Designing a minibinder against Chitinophaga TsaE

The binder covers a mixed surface on its target, the tRNA threonylcarbamoyladenosine biosynthesis protein TsaE from Chitinophaga. Part of that surface is helical and rich in acidic side chains, and the rest is mostly loops, with aromatic and aliphatic groups lying among polar ones. All structures and outcomes here are computed rather than measured, with changes in binding reflecting how a model rates each predicted interface.

Target sequence: MEWTFSQEELSATAASFWQHYKGQHIFTLEGPMGAGKTTFVKALCAARGVEDATASPTFSIINEYAFSENGQQYSIYHLDLYRLKDEEEAIAAGVEDTLYREHAISFVEWPDIISDLLPPETVRLQLSVLPDKKRLLRVG

Starting binder, 75 residues: QPWSTGRLVGAVWRRLRNENPDNLDESILQEALAEVRELLGGNPEAYEAMKAWVEKQFQRDLRRLAKRQAEAAAQ

The two are predicted to dock like this:
């Protein structure tokens, strides 16, 4: 499945994404530096009702965004593994624990160092930049 | 919405590994596979796919345990 979108279409694309993948919990997000991966994750959070402020203002490789749905509290975790060297550093930082938290959805940027930790049904997202500066999001 | 099958299977393996941090062996693997079989309700295709993944996790965690033991012995 694919989406082609401009910056103006970002929110609509995020909403359309959730219509197809709302039941999934672990995603990888790959693409070149500057493709807009973090911006896209924030749009996905906003489409679920996350507000700008999280419960924690601390910068880390694991960022938590809270939302409520049907009276239940949920979290979206954005994991950026770019600066980590290996799987052991990722585990020490709490990455494996985060992937298995209840009521949680995870988006993992730069997932290569944890490929063995990912469960078989992990959804793989690829974000690329097109010649007209639009973005292509591809699943699979 | 319930957890995906892969997350449920991963949670089984992770629990048994964490309950057996210094004595991870074939008996722990067989216990995990028995739980996974029951979780999947006897679906043989689903079981075979998840069995392969759990066996991979077992080998990975055996390597990690061996590394920790070698580091402790060197101190």
């Amino acid at each position: 499945m694919e989406w082609t979108f401009s910056q103006e279409e970002l929110s609509a694309t995020a909403a359309s994404f959730w219509q197809h993948y709302k039941g999934q919990h672990i995603f990888t997000l790959e693409g070149p530096m500057g493709a807009g991966k973090t911006t896209f994750v924030k749009a996905l959070c906003a489409a679920r009702g996350v507000e700008d402020a999280t419960a924690s203002p601390t910068f880390s490789i694991i960022n938590e965004y809270a939302f409520s749905e049907n009276g239940q509290q949920y979290s979206i975790y954005h994991l950026d593994l770019y600066r980590l060297k290996d799987e052991e550093e990722a585990i020490a930082a709490g990455v494996e624990d985060t992937l298995y938290r209840e009521h949680a959805i995870s988006f993992v940027e730069w997932p290569d160092i944890i490929s063995d930790l990912l469960p078989p049904e992990t959804v793989r997202l690829q974000l690329s930049v097109l010649p007209d500066k639009k973005r292509l999001l591809r699943v699979g | 919405q319930p957890w995906s099958t892969g997350r449920l299977v991963g949670a089984v393996w992770r629990r048994l590994r964490n309950e057996n941090p210094d004595n991870l062996d074939e008996s722990i693997l067989q216990e995990a596979l028995a739980e996974v079989r029951e979780l999947l309700g006897g679906n043989p295709e689903a079981y075979e796919a998840m069995k392969a993944w759990v066996e991979k996790q077992f080998q990975r965690d055996l390597r990690r345990l061996a590394k920790r033991q070698a580091e402790a012995a060197a101190q």

At the start, the binder's first helix reaches the target's H25, E96, D97, Y100, R101 and E121. Its third helix runs from the target's D116 to E121 stretch across to E87 and E88. Each mutant is made from, and compared with, the best design so far, called the parent.

1. Bearing R7->L, the binder is predicted to bind more strongly. In the first helix, the arginine rests against the target's H25 and hydrogen bonds to the backbone of R101. Leucine keeps H25 and adds the target's I26, Y100 and P119, while the binder's W3 takes up a hydrogen bond to the R101 backbone. These largely nonpolar surroundings probably suit a compact hydrocarbon better than a long charged chain. This mutant becomes the parent.

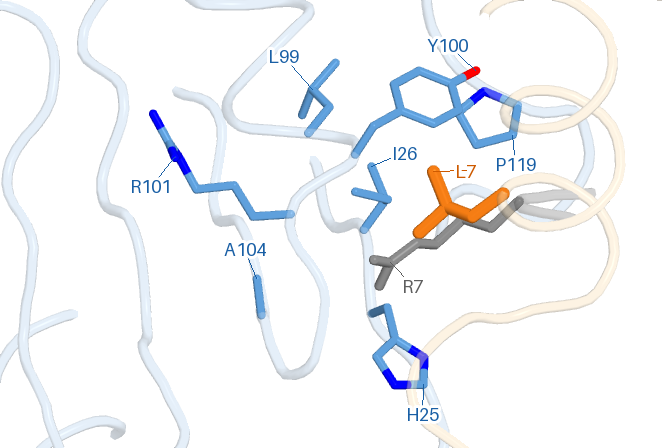
R7->L beside the target's H25, I26, Y100, R101 and P119, with the old side chain gray, the new one orange and target residues blue. Each close-up shows one of several predicted models, with close polar atoms joined by dashes; the description keeps to bonds found in a majority of the models.

2. Given R14->V, the model expects diminished binding. Further along the first helix, R14 lies against the target's E96 and Y100 and forms salt bridges with E96 and D97. Valine still touches E96 and Y100 but has no charge to offer. The binder's R17 picks up D97, apparently without making up the loss, and the parent stays.

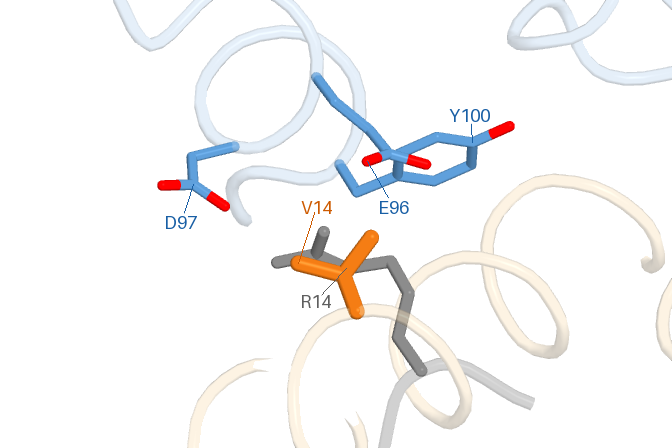
R14->V with the target's E96, D97 and Y100.

3. In the R60->Y mutant, the predicted interaction is about the same. R60, in the third helix, forms salt bridges with the target's E87 and E96 and touches L117. Tyrosine instead hydrogen bonds to E87 and leans on D116, while the binder's R64 switches its salt bridge from E88 to E87. The gains and losses seem to cancel, and the edit is not kept.

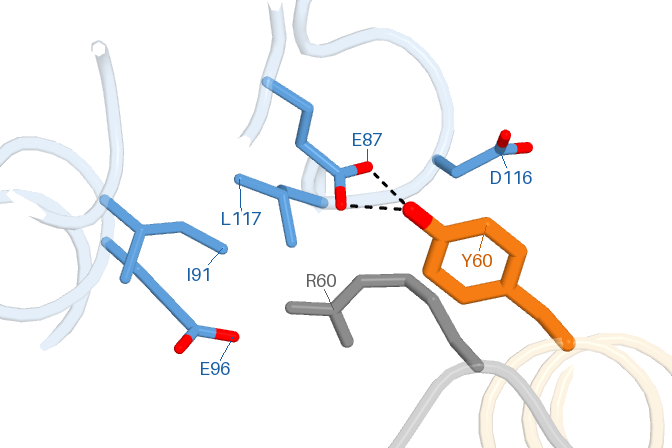
R60->Y with the target's E87, E96, D116 and L117.

4. The computed takeaway for G6->E is that binding deteriorates sharply. G6, early in the first helix, hydrogen bonds through its backbone to the target's E121. With glutamate there, the model cannot place the binder reliably, so there are no new contacts to read. Plausibly this close approach leaves no room for a side chain, especially one carrying the same charge as E121. The parent keeps its glycine.

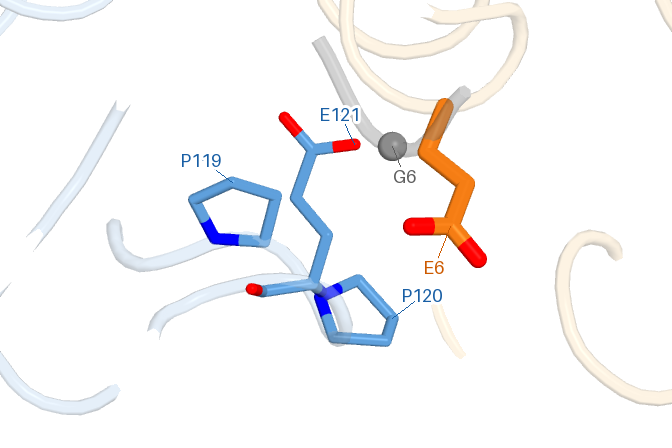
G6->E with the target's P119, P120 and E121.

5. Q1->N: essentially no change in predicted binding. The glutamine at the binder's N-terminal tip only grazes the target's H25, and the shorter asparagine makes no consistent contact. A salt bridge appears elsewhere, between the binder's K56 and the target's D116, without a clear benefit. The tip seems to contribute little, and the parent is unchanged.

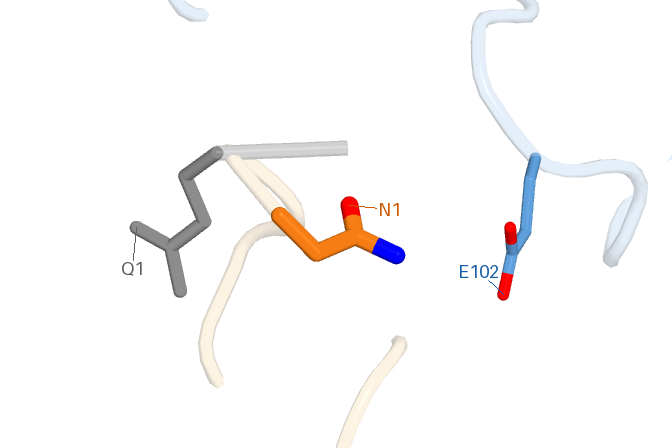
Q1->N with the target's E102.

6. With L7->S, the binder is expected to bind less strongly. Leucine nestles among the target's H25, I26, Y100 and P119, whereas serine merely brushes H25, I26, L99 and Y100. The binder's R14 also loses its salt bridge to the target's E96. A small polar side chain probably leaves this pocket underfilled, so leucine stays.

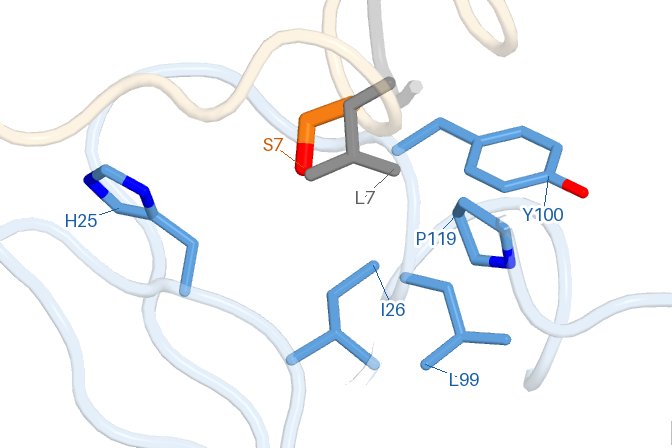
L7->S with the target's H25, I26, L99, Y100 and P119.

7. Given R14->M, modelled binding is diminished. Methionine is long and flexible enough to lie against the target's E96, D97 and Y100, covering much the same ground as arginine, but it cannot form the salt bridges. Taken with the valine mutant, this suggests that reach alone is not enough and that the positive charge matters. The edit is dropped.

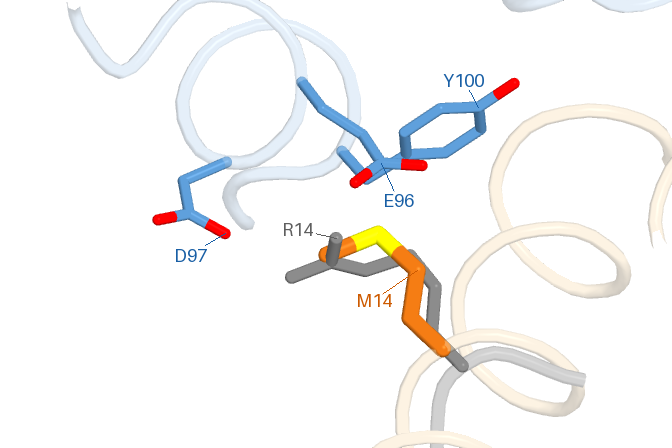
R14->M with the target's E96, D97 and Y100.

8. In the R64->A mutant, the predicted interaction is weakened. R64 sits one turn beyond position 60 on the third helix and forms a salt bridge with the target's E88. Alanine, too short to span the gap, has no lasting contact with the target. Even at the rim of the interface a charge pair appears to count, and the parent retains R64.

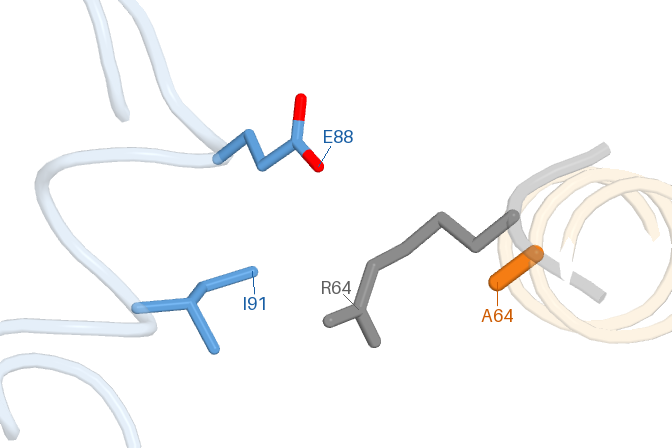
R64->A with the target's E88 and I91.

9. For R64->N, the model's takeaway is that binding deteriorates. Asparagine is polar but neutral, and it trades the salt bridge to the target's E88 for glancing contact with E87 and I91. The binder's K67 pairs with E88 instead, yet the mutant still falls short of the parent and is set aside. Position 64 seems to need arginine's length, its charge, or both.

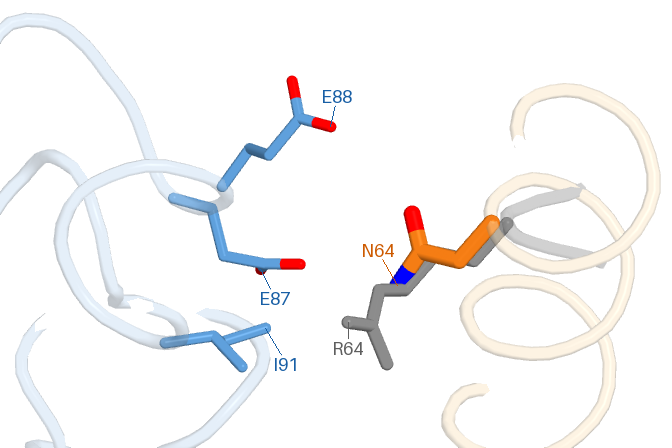
R64->N with the target's E87, E88 and I91.

10. L7->N: a worse binder, by prediction. Asparagine is close to leucine in size, touches the target's I26 and adds a hydrogen bond to the backbone of L99. However, it gives up the packing on H25, Y100 and P119, and the binder's R64 loses its bridge to the target's E88. A polar bond looks like poor payment for nonpolar burial here, and the parent stands.

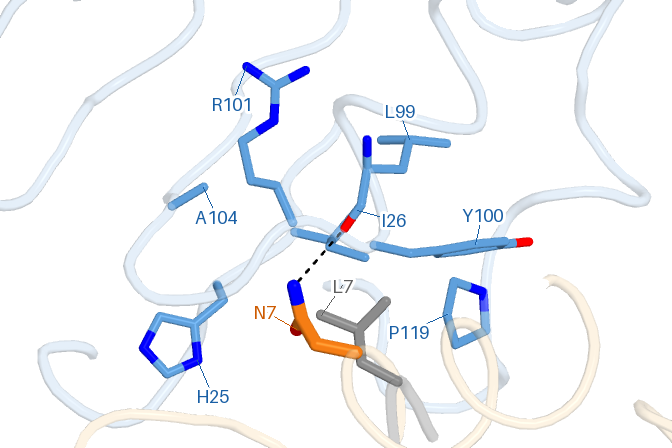
L7->N with the target's H25, I26, L99, Y100 and P119.

11. Bearing R60->H, the binder is modelled to bind more strongly. Histidine exchanges arginine's salt bridges to the target's E87 and E96 for a hydrogen bond to E87 and contact with D116. Elsewhere, the binder's V9 settles on the target's P120, A11 meets Y100, and R64 gains a bridge to E87. The compact ring may let the helices seat better, although tyrosine makes very similar contacts without a gain, so the contacts do not fully explain the result. This mutant is the new parent.

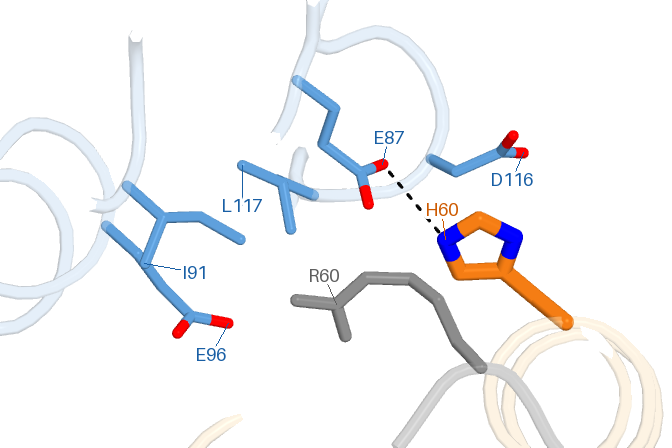
R60->H with the target's E87, E96, D116 and L117.

12. Given L7->Y, the model expects greatly diminished binding. Tyrosine touches the target's I26 and Y100 and hydrogen bonds to the Y100 backbone, but leucine's contacts with H25 and P119 disappear. The binder's V9 also comes away from the target's P120. The large, rigid ring probably fits the pocket badly and displaces the first helix. Leucine is retained.

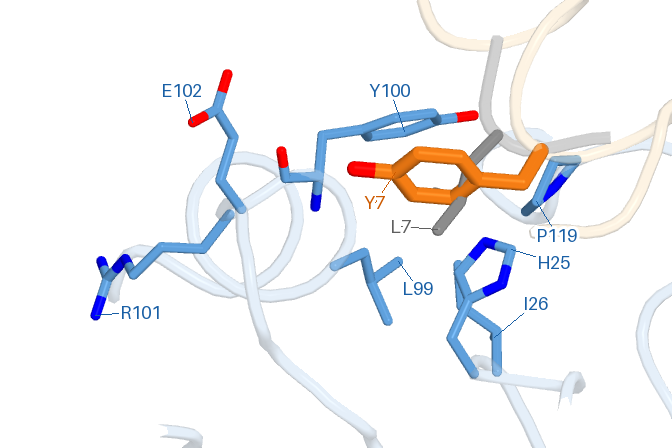
L7->Y with the target's H25, I26, Y100 and P119.

13. In the A11->I mutant, the computed interaction is much weaker. Both side chains, in the middle of the first helix, touch the target's Y100, so the difference shows in their neighbours. The binder's L7 loses the target's I26 and P119, and V9 loses P120. The bulkier, branched isoleucine likely acts as a wedge, holding the helix off the surface. The parent keeps alanine.

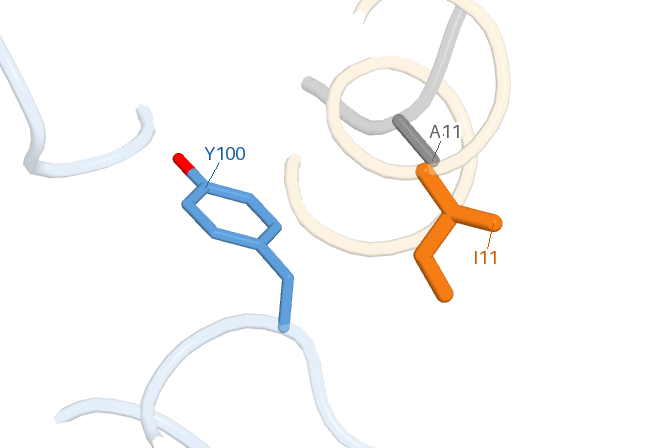
A11->I with the target's Y100.

14. The takeaway for R14->F is that predicted binding deteriorates. Phenylalanine lies against the target's E96, Y100 and L117 but forfeits the salt bridges to E96 and D97. The binder's W53 and Q57 also lose their hydrogen bonds to the target's backbone. Branched, flexible and aromatic replacements all fall short at position 14, which points to their shared lack of charge. Arginine remains.

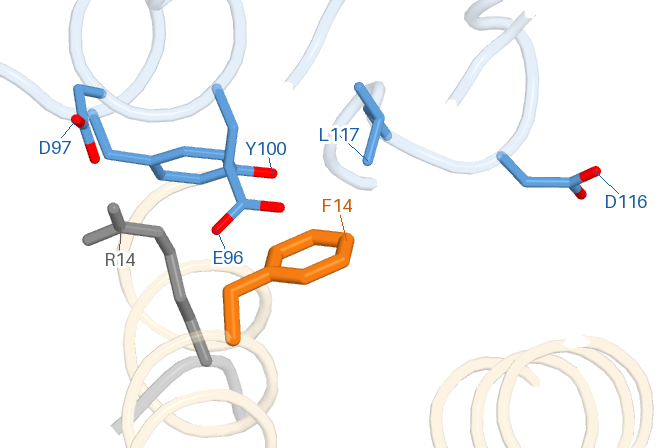
R14->F with the target's E96, D97, Y100 and L117.

15. S4->T: a better binder in the model. In the loop leading into the first helix, the parent's serine only skims the target's G23 and H25. Threonine keeps a hydroxyl, adds a methyl group and sits against the target's Q24. With no other contact changing, a snugger local fit is the likely explanation. This mutant becomes the parent.

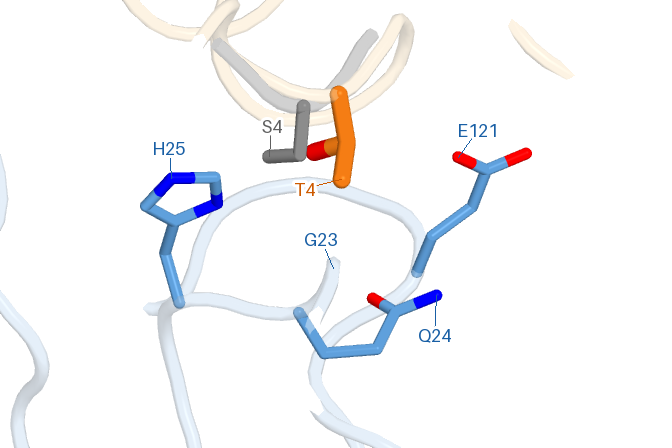
S4->T with the target's G23, Q24, H25 and E121.

16. With H60->R, the binder is predicted to bind less strongly. Restoring arginine brings back the salt bridges to the target's E87 and E96, in place of histidine's hydrogen bond to E87 and contact with D116. Meanwhile the binder's W3, T4 and V9 lose their packing on the target's H25, Q24 and P120, respectively. This agrees with the earlier comparison of these side chains and suggests that local salt bridges can cost fit elsewhere. Histidine stays.

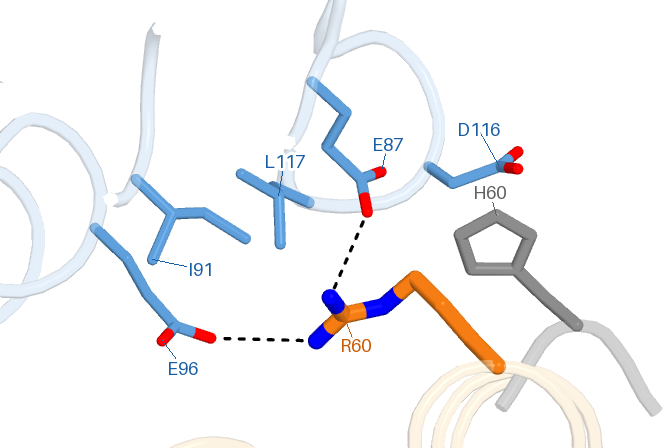
H60->R with the target's E87, E96, D116 and L117.

The best design overall carries S4->T + R7->L + R60->H. Its predicted binding is far better than that of the starting design, and the model is confident in its interface.

Final binder: QPWTTGLLVGAVWRRLRNENPDNLDESILQEALAEVRELLGGNPEAYEAMKAWVEKQFQHDLRRLAKRQAEAAAQ

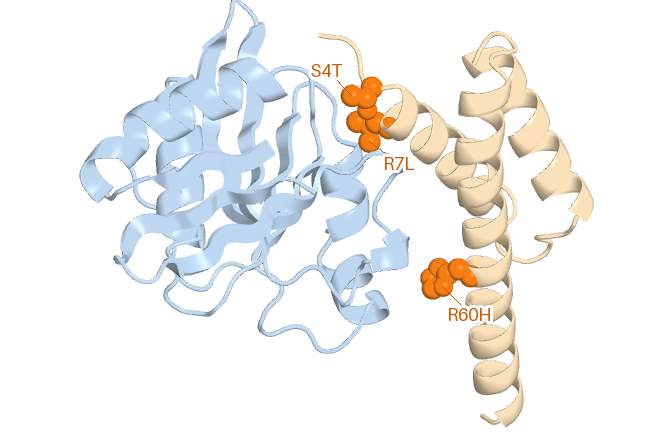
The whole final complex, with the target pale blue, the binder pale orange and the side chains that differ from the start as orange spheres.

On the first helix, the predictions favor a close fit. Binder position 7 wants a medium-sized aliphatic side chain, leucine, among the target's H25, I26, Y100 and P119; the charged, polar and aromatic alternatives tried all fare worse. Glycine at 6 and alanine at 11 appear to let the helix lie close to the target's E121 and Y100, and glutamate at 6 and isoleucine at 11 are especially costly. In the preceding loop, threonine at 4 is favored against the target's Q24, while position 1 seems to matter little.

On the acidic side, the predictions favor arginine at binder position 14, facing the target's E96 and D97, and at 64, facing E87 and E88. Neutral replacements are best avoided at both. Position 60 prefers histidine to arginine, so a nearby acid does not always call for a salt bridge. The binder's W3, V9, R17, M50, W53 and Q57 also support the modelled interface, but they are never edited, so their preferences remain untested.